# Design review: a nanobody against a Eubacteriales aspartyl protease

The target is an aspartyl protease from Eubacteriales, possibly a single domain of the full protein. The binder is a 125-residue nanobody (VHH).

Target sequence: MMVNLTFKHGLLYAEVELENNGKKVLISDVIVDTGAAHSIFLADYLNDLEIDIEENEELVVTYGYGGYANSSLRKRIEKISIGNIQLRDFKIDFGEIDPDERINGLLGLDFLKGAKVLIDLDELKIDMK

Starting nanobody: QVQLVETGGGLVQAGGSLRLSCAASGRNFIILIMAWFRQAPGTEREFVALIFGNGSAVYADSVKGRFVISRDNDKNMAYLQMNSLKSEDTAIYYCGALAVPRGDRRVTMKENFYWGQGTQVTVSS

Co-folded model of the target and the binder:
């Protein structure tokens, strides 16, 4: 079953759903980004999923363009999905995204490759292979 | 090395408010995350709140709506405004920080997390 993408501002966007402990959040304005190794969402969404933070959490630091450092919490969640395309028991980064980007997350190769998707750039659709 | 010093603890009546401060000091470091954890006697240290450099904040469920974390990036300060305090909030409060050296180098995550020595908060009923 194919899922529609939105093309705006030169980028591909989708809505992504996260689920953990019976809580769900639907995240709009997520870039579908084949150039990102890992999927990341704003840390604020951890508040919606009631995910506990422990003393020994996995912390990820990445360096971006211009030498700026970003940080995130790498958490395992029960489900991530785009329409009917889903992965379970999946590690996601929750962290900083530049507010001037006006985006809520990046759906990276960890999801796209793991879910074996096909992206049709002409029809602006994503489907399972 | 990064050193963290907590201040603002004390004795307060239930229903009251208290503001904790955490000062991070060190040379040639960027503070990426600042956080508060707490530990009551006989328990494990538990998460309270954390804040990213961009201002995104995450809270433990037990403090949502009552506590507000904030930071001043220029001064490397974090604050915890604690409102509607309950006896269950009695604990030693620890400031924590993820700090990395300035520059374009990657660092190991766990080697760069630093803790203060804690400040006691006691809520009397």
């Amino acid at each position: 079953m194919m899922v529609n993408l939105t093309f705006k501002h030169g980028l591909l966007y989708a809505e992504v759903e996260l689920e953990n402990n019976g809580k769900k959040v639907l995240i709009s304005d997520v870039i579908v980004d084949t150039g990102a190794a890992h999927s990341i969402f704003l840390a604020d969404y951890l508040n919606d999923l009631e995910i506990d933070i422990e003393e020994n959490e996995e912390l990820v630091v990445t360096y971006g363009y211009g030498g700026y450092a970003n940080s995130s919490l790498r958490k395992r969640i029960e489900k991530i999905s785009i329409g009917n395309i889903q992965l379970r028991d999946f590690k996601i980064d929750f962290g900083e995204i530049d507010p001037d980007e006006r985006i809520n997350g990046l759906l990276g190769l960890d999801f796209l490759k793991g879910a074996k998707v096909l992206i049709d750039l002409d029809e602006l659709k994503i489907d399972m292979k | 090395q990064v050193q963290l010093v907590e201040t603002g603890g004390g004795l307060v009546q239930a229903g009251g408010s208290l503001r904790l401060s955490c000062a991070a000091s060190g040379r040639n470091f960027i503070i990426l995350i600042m956080a508060w954890f707490r530990q009551a006697p006989g328990t494990e240290r538990e998460f309270v709140a954390l804040i990213f450099g961009n201002g995104s904040a995450v809270y433990a469920d037990s403090v949502k709506g009552r506590f507000v974390i904030s930071r001043d990036n220029d001064k490397n300060m974090a604050y915890l405004q604690m409102n509607s305090l309950k006896s269950e909030d009695t604990a030693i409060y620890y400031c924590g920080a993820l700090a990395v050296p300035r520059g374009d180098r990657r660092v190991t995550m766990k080697e760069n997390f630093y803790w203060g020595q804690g400040t006691q908060v006691t809520v009397s009923s």

Numbering runs sequentially along each chain and follows no antibody scheme. The site on the target includes a helix bearing A43, D44, L46 and N47, an acidic loop around I53 and E55, and strands that expose L59, V61, A69, S71 and L73. At the start, the nanobody's CDR2 covers the helix, its framework meets the acidic loop, and CDR1 and CDR3 rest on the strands.

All structures here are computed, and every statement about binding is a prediction drawn from a modelled interface, not a measurement. Each step changes the parent sequence, meaning the best design so far, and is compared with it.

## CDR2 and the target helix

Step 1 makes L50I in CDR2, and the modelled interface improves. Leucine and isoleucine both only graze target I53 and L73, so the contacts do not explain the gain. I50 enters the parent sequence.

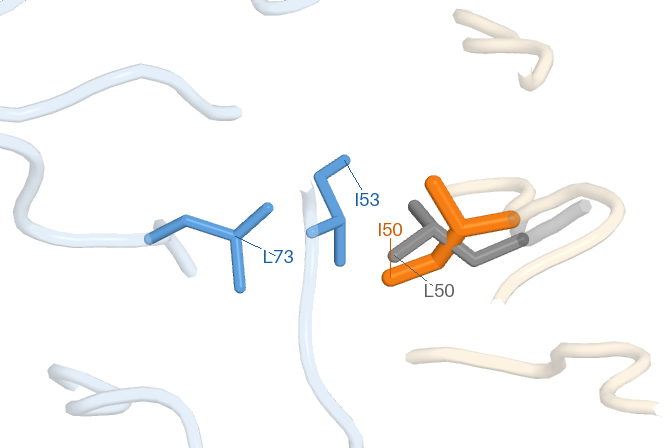
L50I beside target I53 and L73, with the old side chain in gray, the new one in orange and target residues in blue. These views use one predicted model apiece and draw its polar contacts as dashes; the discussion ignores those that don't recur across predictions.

Step 2 combines F52T in CDR2 with D104M and K110S in CDR3, and the variant is predicted to bind far more weakly. It has no reliable pose and is dropped. In the parent sequence, F52 lies against target A43, S71, S72, L73, G95 and E96, while D104 skims target Y63 and G67 and K110 leans on target N56. Threonine probably cannot fill the ring's place, though the changes are not separated.

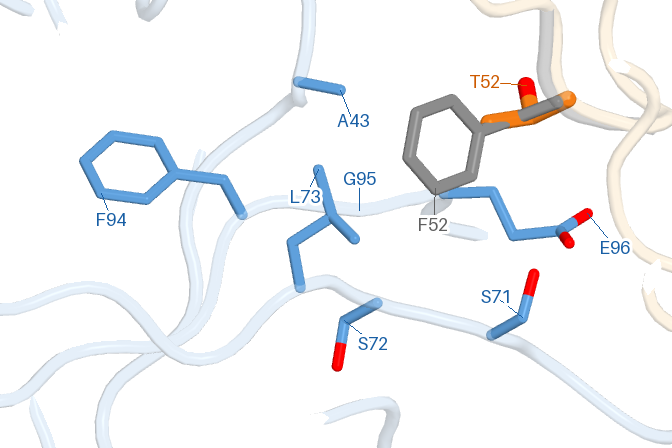
F52T laid onto the parent pose, among target A43, S71, L73, G95 and E96.

Step 3 tries V58H in CDR2, and the modelled interface deteriorates sharply. Valine sits against target A43, L46 and I53. Histidine gives up A43 and hydrogen-bonds to target N47 and the I51 backbone, while binder Y59 and K64 lose their own bonds to N47. The larger, polar ring seems to make its bonds at its neighbours' expense, and V58 stays.

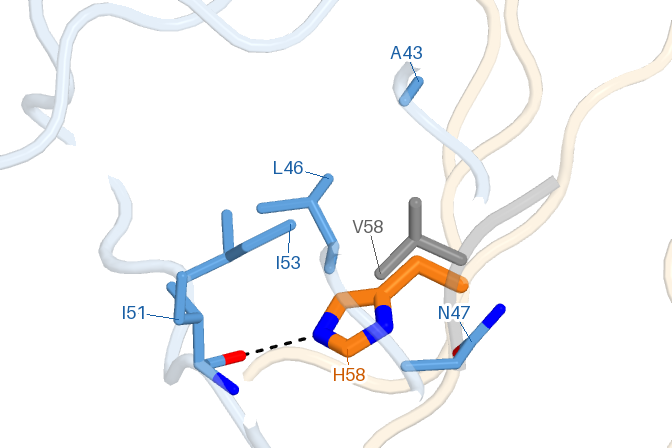
V58H with target A43, L46, N47, I51 and I53.

With S56L in CDR2, step 4 gives much weaker predicted binding. Serine hydrogen-bonds to target D44, which a leucine side chain cannot do. The variant cannot be placed with confidence and is set aside.

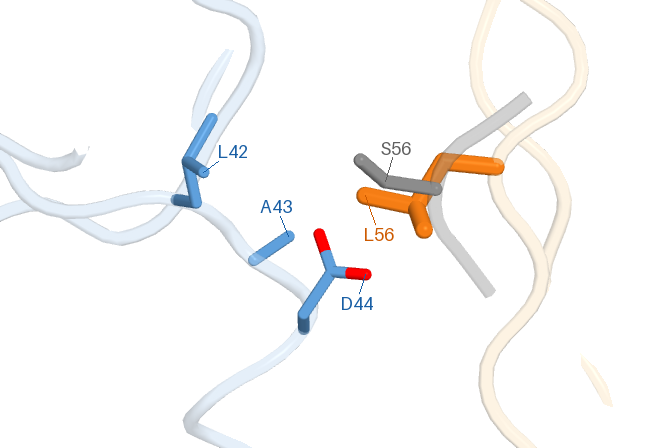
S56L near target L42, A43 and D44.

Step 5 makes S56N, and the modelled interface again deteriorates severely. Asparagine is polar, yet it loses the bond and only brushes target L42, D44 and G95. Together, the two replacements suggest that this spot suits a small hydroxyl group at the right distance from the carboxylate. S56 is retained.

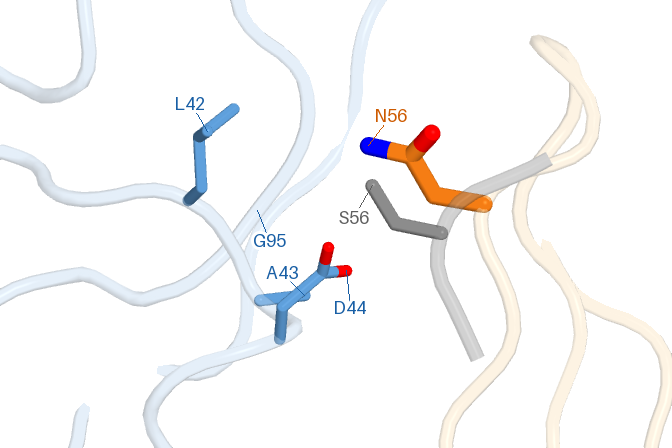
S56N near target L42, A43, D44 and G95.

## CDR3 and CDR1 on the strands

Step 6 introduces M109F in CDR3, and predicted binding is about the same. Methionine contacts target L59 and V60, whereas phenylalanine contacts E55, N56 and L59. Elsewhere, binder D104 gains a backbone hydrogen bond to target Y63, and binder F52 loses target S72. The trade looks even, and the parent sequence stands.

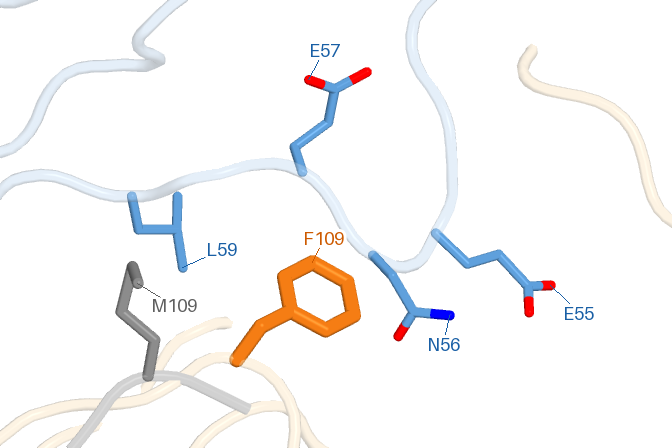
M109F with target E55, N56, E57 and L59, the old binder laid onto the new pose.

Step 7 places L32P in CDR1, and the nanobody is predicted to bind more weakly. Leucine covers target V61, A69 and S71, while proline scarcely reaches S71. Uncovering this mostly nonpolar patch is the likely cost, and proline may also constrain the loop. L32 stays.

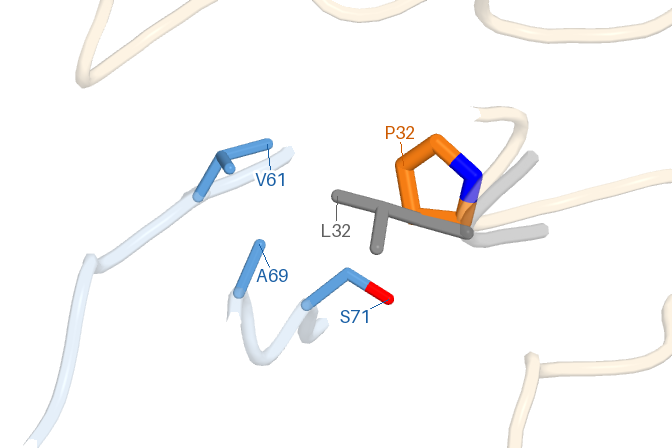
L32P facing target V61, A69 and S71.

## Across the CDR2 and CDR3 faces

Step 8 joins I50F in CDR2 to D104A, R106N and K110R in CDR3, and the modelled interface deteriorates. F50 makes fuller contact with target I53 and L73, A104 and R110 form backbone hydrogen bonds to target Y63 and E55 respectively, and N106 stays peripheral. However, binder I33, F37 and F52 lose target S71, E54 and S72, respectively. Local gains may be unsettling the wider fit, and none of the changes is kept.

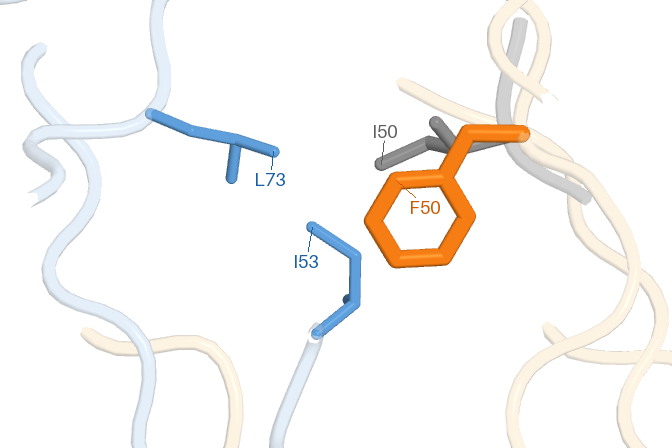
I50F beside target I53 and L73.

Step 9 makes A57Y and Y59V in CDR2 with R105M in CDR3, and predicted binding is far weaker. Positions 57 and 59 still bond to target N47 through their backbones. Position 105 loses its backbone bond to target Y63, and binder V58 replaces K64 in packing against N47. These modest shifts do not clearly account for so large a loss. The variant is discarded.

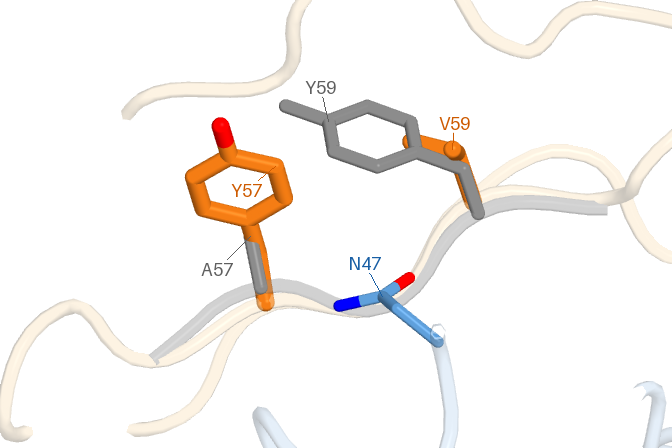
A57Y and Y59V around target N47.

In step 10, F52R in CDR2 accompanies R106I and M109F in CDR3, and the modelled interface deteriorates greatly. No dependable pose emerges, and the parent sequence is kept. M109F alone is neutral and R106 only grazes target Y63, so suspicion falls on F52R, which puts a flexible, charged side chain where a flat, nonpolar ring fits.

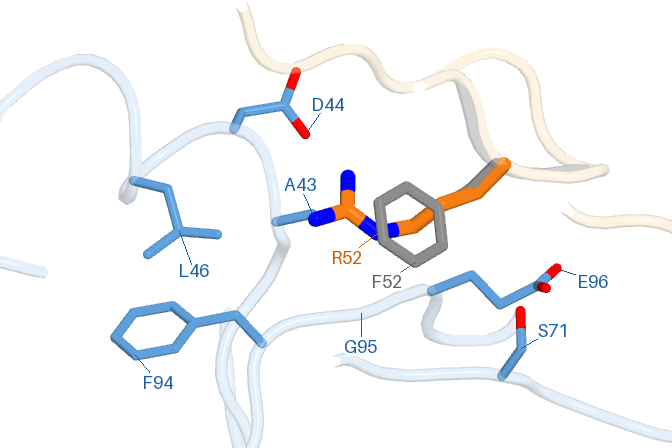
F52R laid onto the parent pose, near target A43, D44, S71, G95 and E96.

Step 11 changes all three CDRs with L32N, F52P, R106N and F113Y, and the result is predicted to bind much more weakly. It too lacks a trustworthy pose and is dropped. The changes remove the leucine over target V61 and A69 and the ring between target A43 and S71, and add a hydroxyl to the ring on target L59. Lost hydrophobic packing is a plausible cause, but no single change can be blamed.

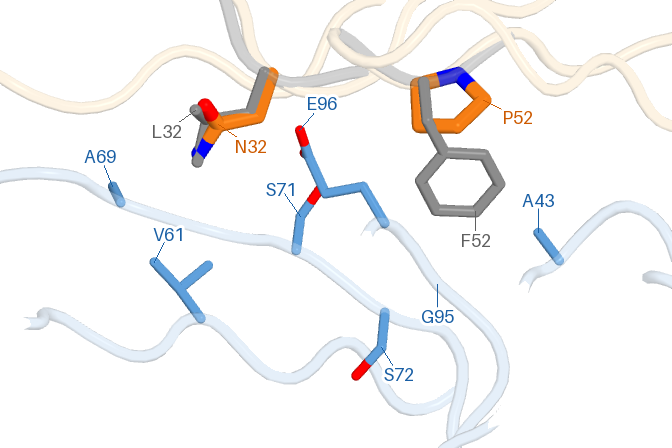
F52P and L32N laid onto the parent pose, with target A43, V61, A69, S71 and E96.

Step 12 brings G53R in CDR2 together with M109F, K110N and E111A in CDR3, and the modelled interface improves. The contacts offer little explanation. R53, like the glycine, only brushes target E96. Position 109 lets go of target L59 and V60, position 110 leaves target N56, and position 111 has no stable partner before or after. Adding arginine and removing glutamate may suit the acidic site, although a lysine is lost as well. All four changes enter the parent sequence.

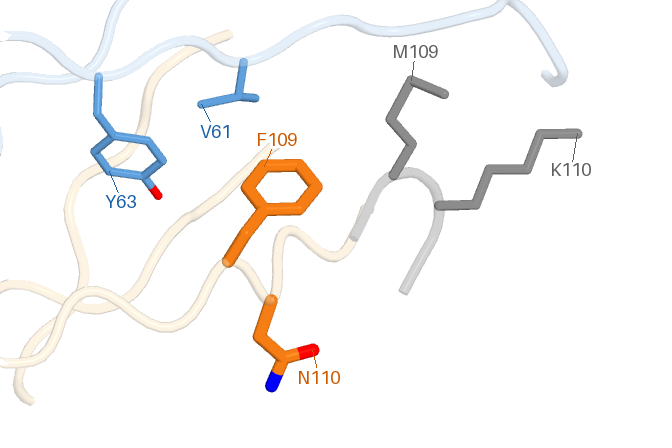
M109F and K110N with target V61 and Y63, the old binder laid onto the new pose.

Step 13 makes the reversion I50L, and the modelled interface is essentially unchanged. Isoleucine here grazes target L73, whereas leucine rests on target I53, and binder F52 trades target L73 for E96. The earlier preference for isoleucine apparently depends on the surrounding sequence. I50 remains.

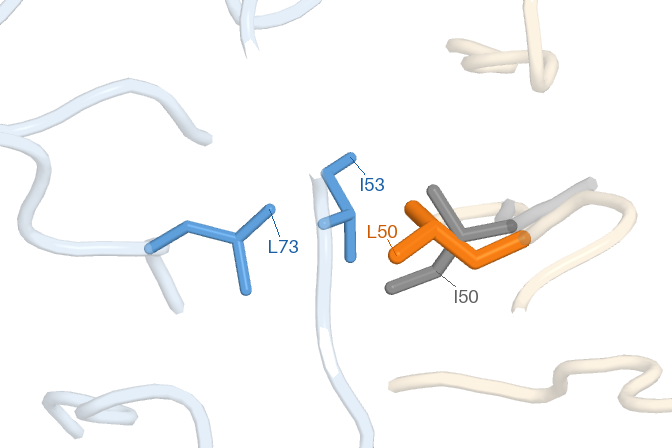
I50L beside target I53 and L73.

## The target segment from E55 to Y63

Step 14 makes R105P, V107T and N112D in CDR3, and the design is predicted to bind far more tightly. Where V107 only skims target Y63, T107 pairs backbone to backbone with target V61. D112 hydrogen-bonds to target N56, whereas N112 has no steady partner, and position 105 has none in either form. In CDR1, I30, L32 and I33 gain target A69, L59 and L73 respectively, although some packing on target S71, E54 and S72 is lost.

Because the bond to V61 uses main-chain atoms, the gain may come from a better-seated loop, perhaps stiffened by proline. The changes share the credit, and all three are carried forward.

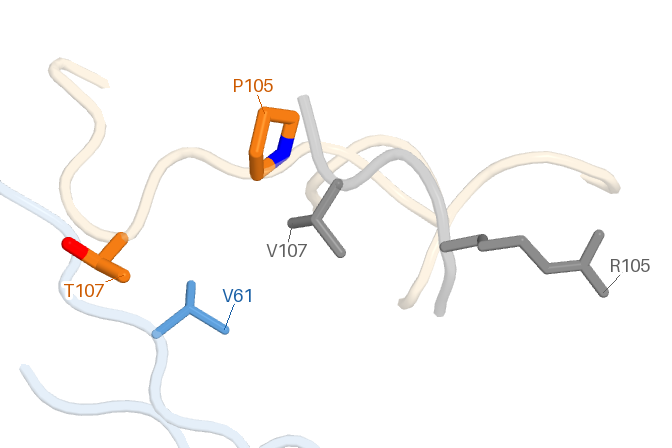
V107T and R105P with target V61, the old binder laid onto the new pose.

Step 15 tries L32Y in CDR1, and predicted binding holds about level. Tyrosine keeps target V61, A69 and S71 but not L59. Binder I30 and R53 lose their contacts with target A69, and binder A111 loses target L59. Unlike proline, tyrosine still covers the patch, which may be why it is tolerated. The parent sequence keeps L32.

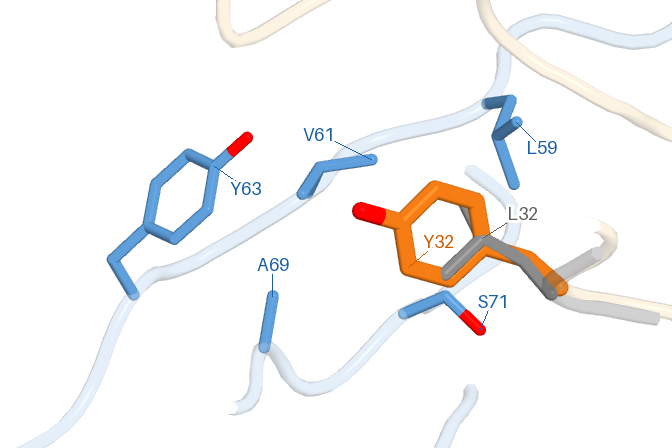
L32Y among target L59, V61, Y63, A69 and S71.

Step 16 combines I50M in CDR2 with V100R and F113H in CDR3, and the modelled interface deteriorates. Each new residue keeps the old contacts and adds more: M50 reaches target L73, R100 hydrogen-bonds to target Y63, and H113 bonds to the target backbone at E54 and E55. Binder R53 and F109 gain contacts too. Yet binder I30 loses target A69, and L32 loses target L59 and V61. The additions seem not to repay the lost CDR1 packing, and the changes are not adopted.

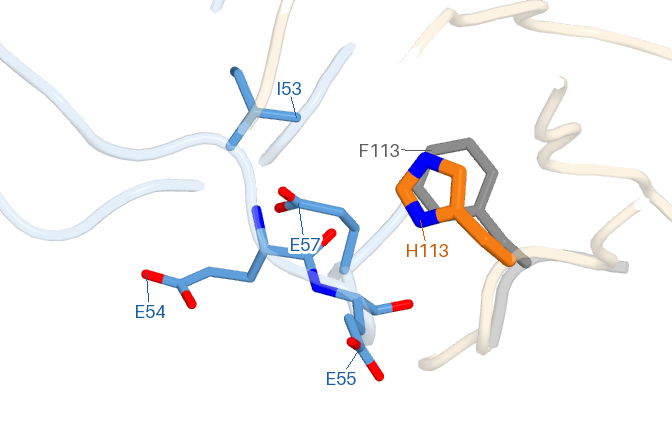
F113H with target I53, E54, E55 and E57.

## The whole interface

The best design is the one from step 14, carrying L50I, G53R, R105P, V107T, M109F, K110N, E111A and N112D. Its interface is modelled with confidence, and it is predicted to bind far more tightly than the starting nanobody.

Final nanobody: QVQLVETGGGLVQAGGSLRLSCAASGRNFIILIMAWFRQAPGTEREFVAIIFRNGSAVYADSVKGRFVISRDNDKNMAYLQMNSLKSEDTAIYYCGALAVPRGDPRTTFNADFYWGQGTQVTVSS

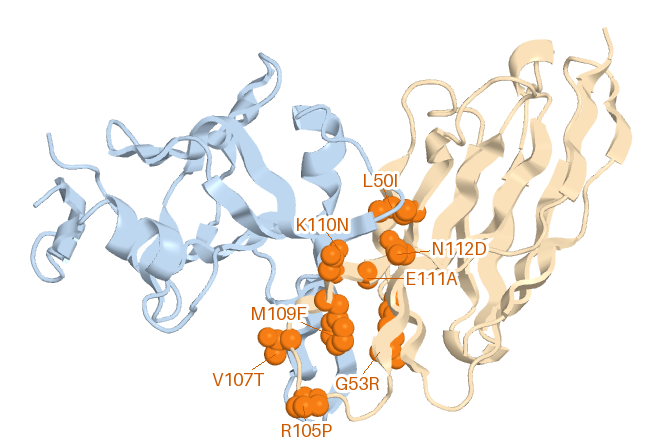
The final complex, with the target in pale blue, the binder in pale orange and side chains that differ from the start as orange spheres.

In CDR2, the predictions favor phenylalanine at 52, against target A43, S71, G95 and E96, although it is only ever replaced alongside other changes. They favor compact, nonpolar valine at 58 and isoleucine at 50, where leucine can match it in one background. Serine is preferred at 56, even though its bond to target D44 is not among the final model's contacts.

On the strands, they favor a sizeable hydrophobic side chain at binder position 32, leucine or tyrosine, over target V61 and A69. They also favor a CDR3 that runs alongside the target's main chain: binder T107, F109, A111 and F113 pair with the backbones of target V61, L59, E57 and E55 respectively, while polar N110 and D112 bond to target N56. In the unchanged framework, R45 forms a salt bridge with target E55, flanked by binder F37 and W115.

The predictions argue against proline at 32, larger side chains at 56, histidine at 58 and giving up the ring at 52. They also warn against collecting new hydrogen bonds at the cost of established contacts, particularly those of CDR1 on the strands and those around target N47.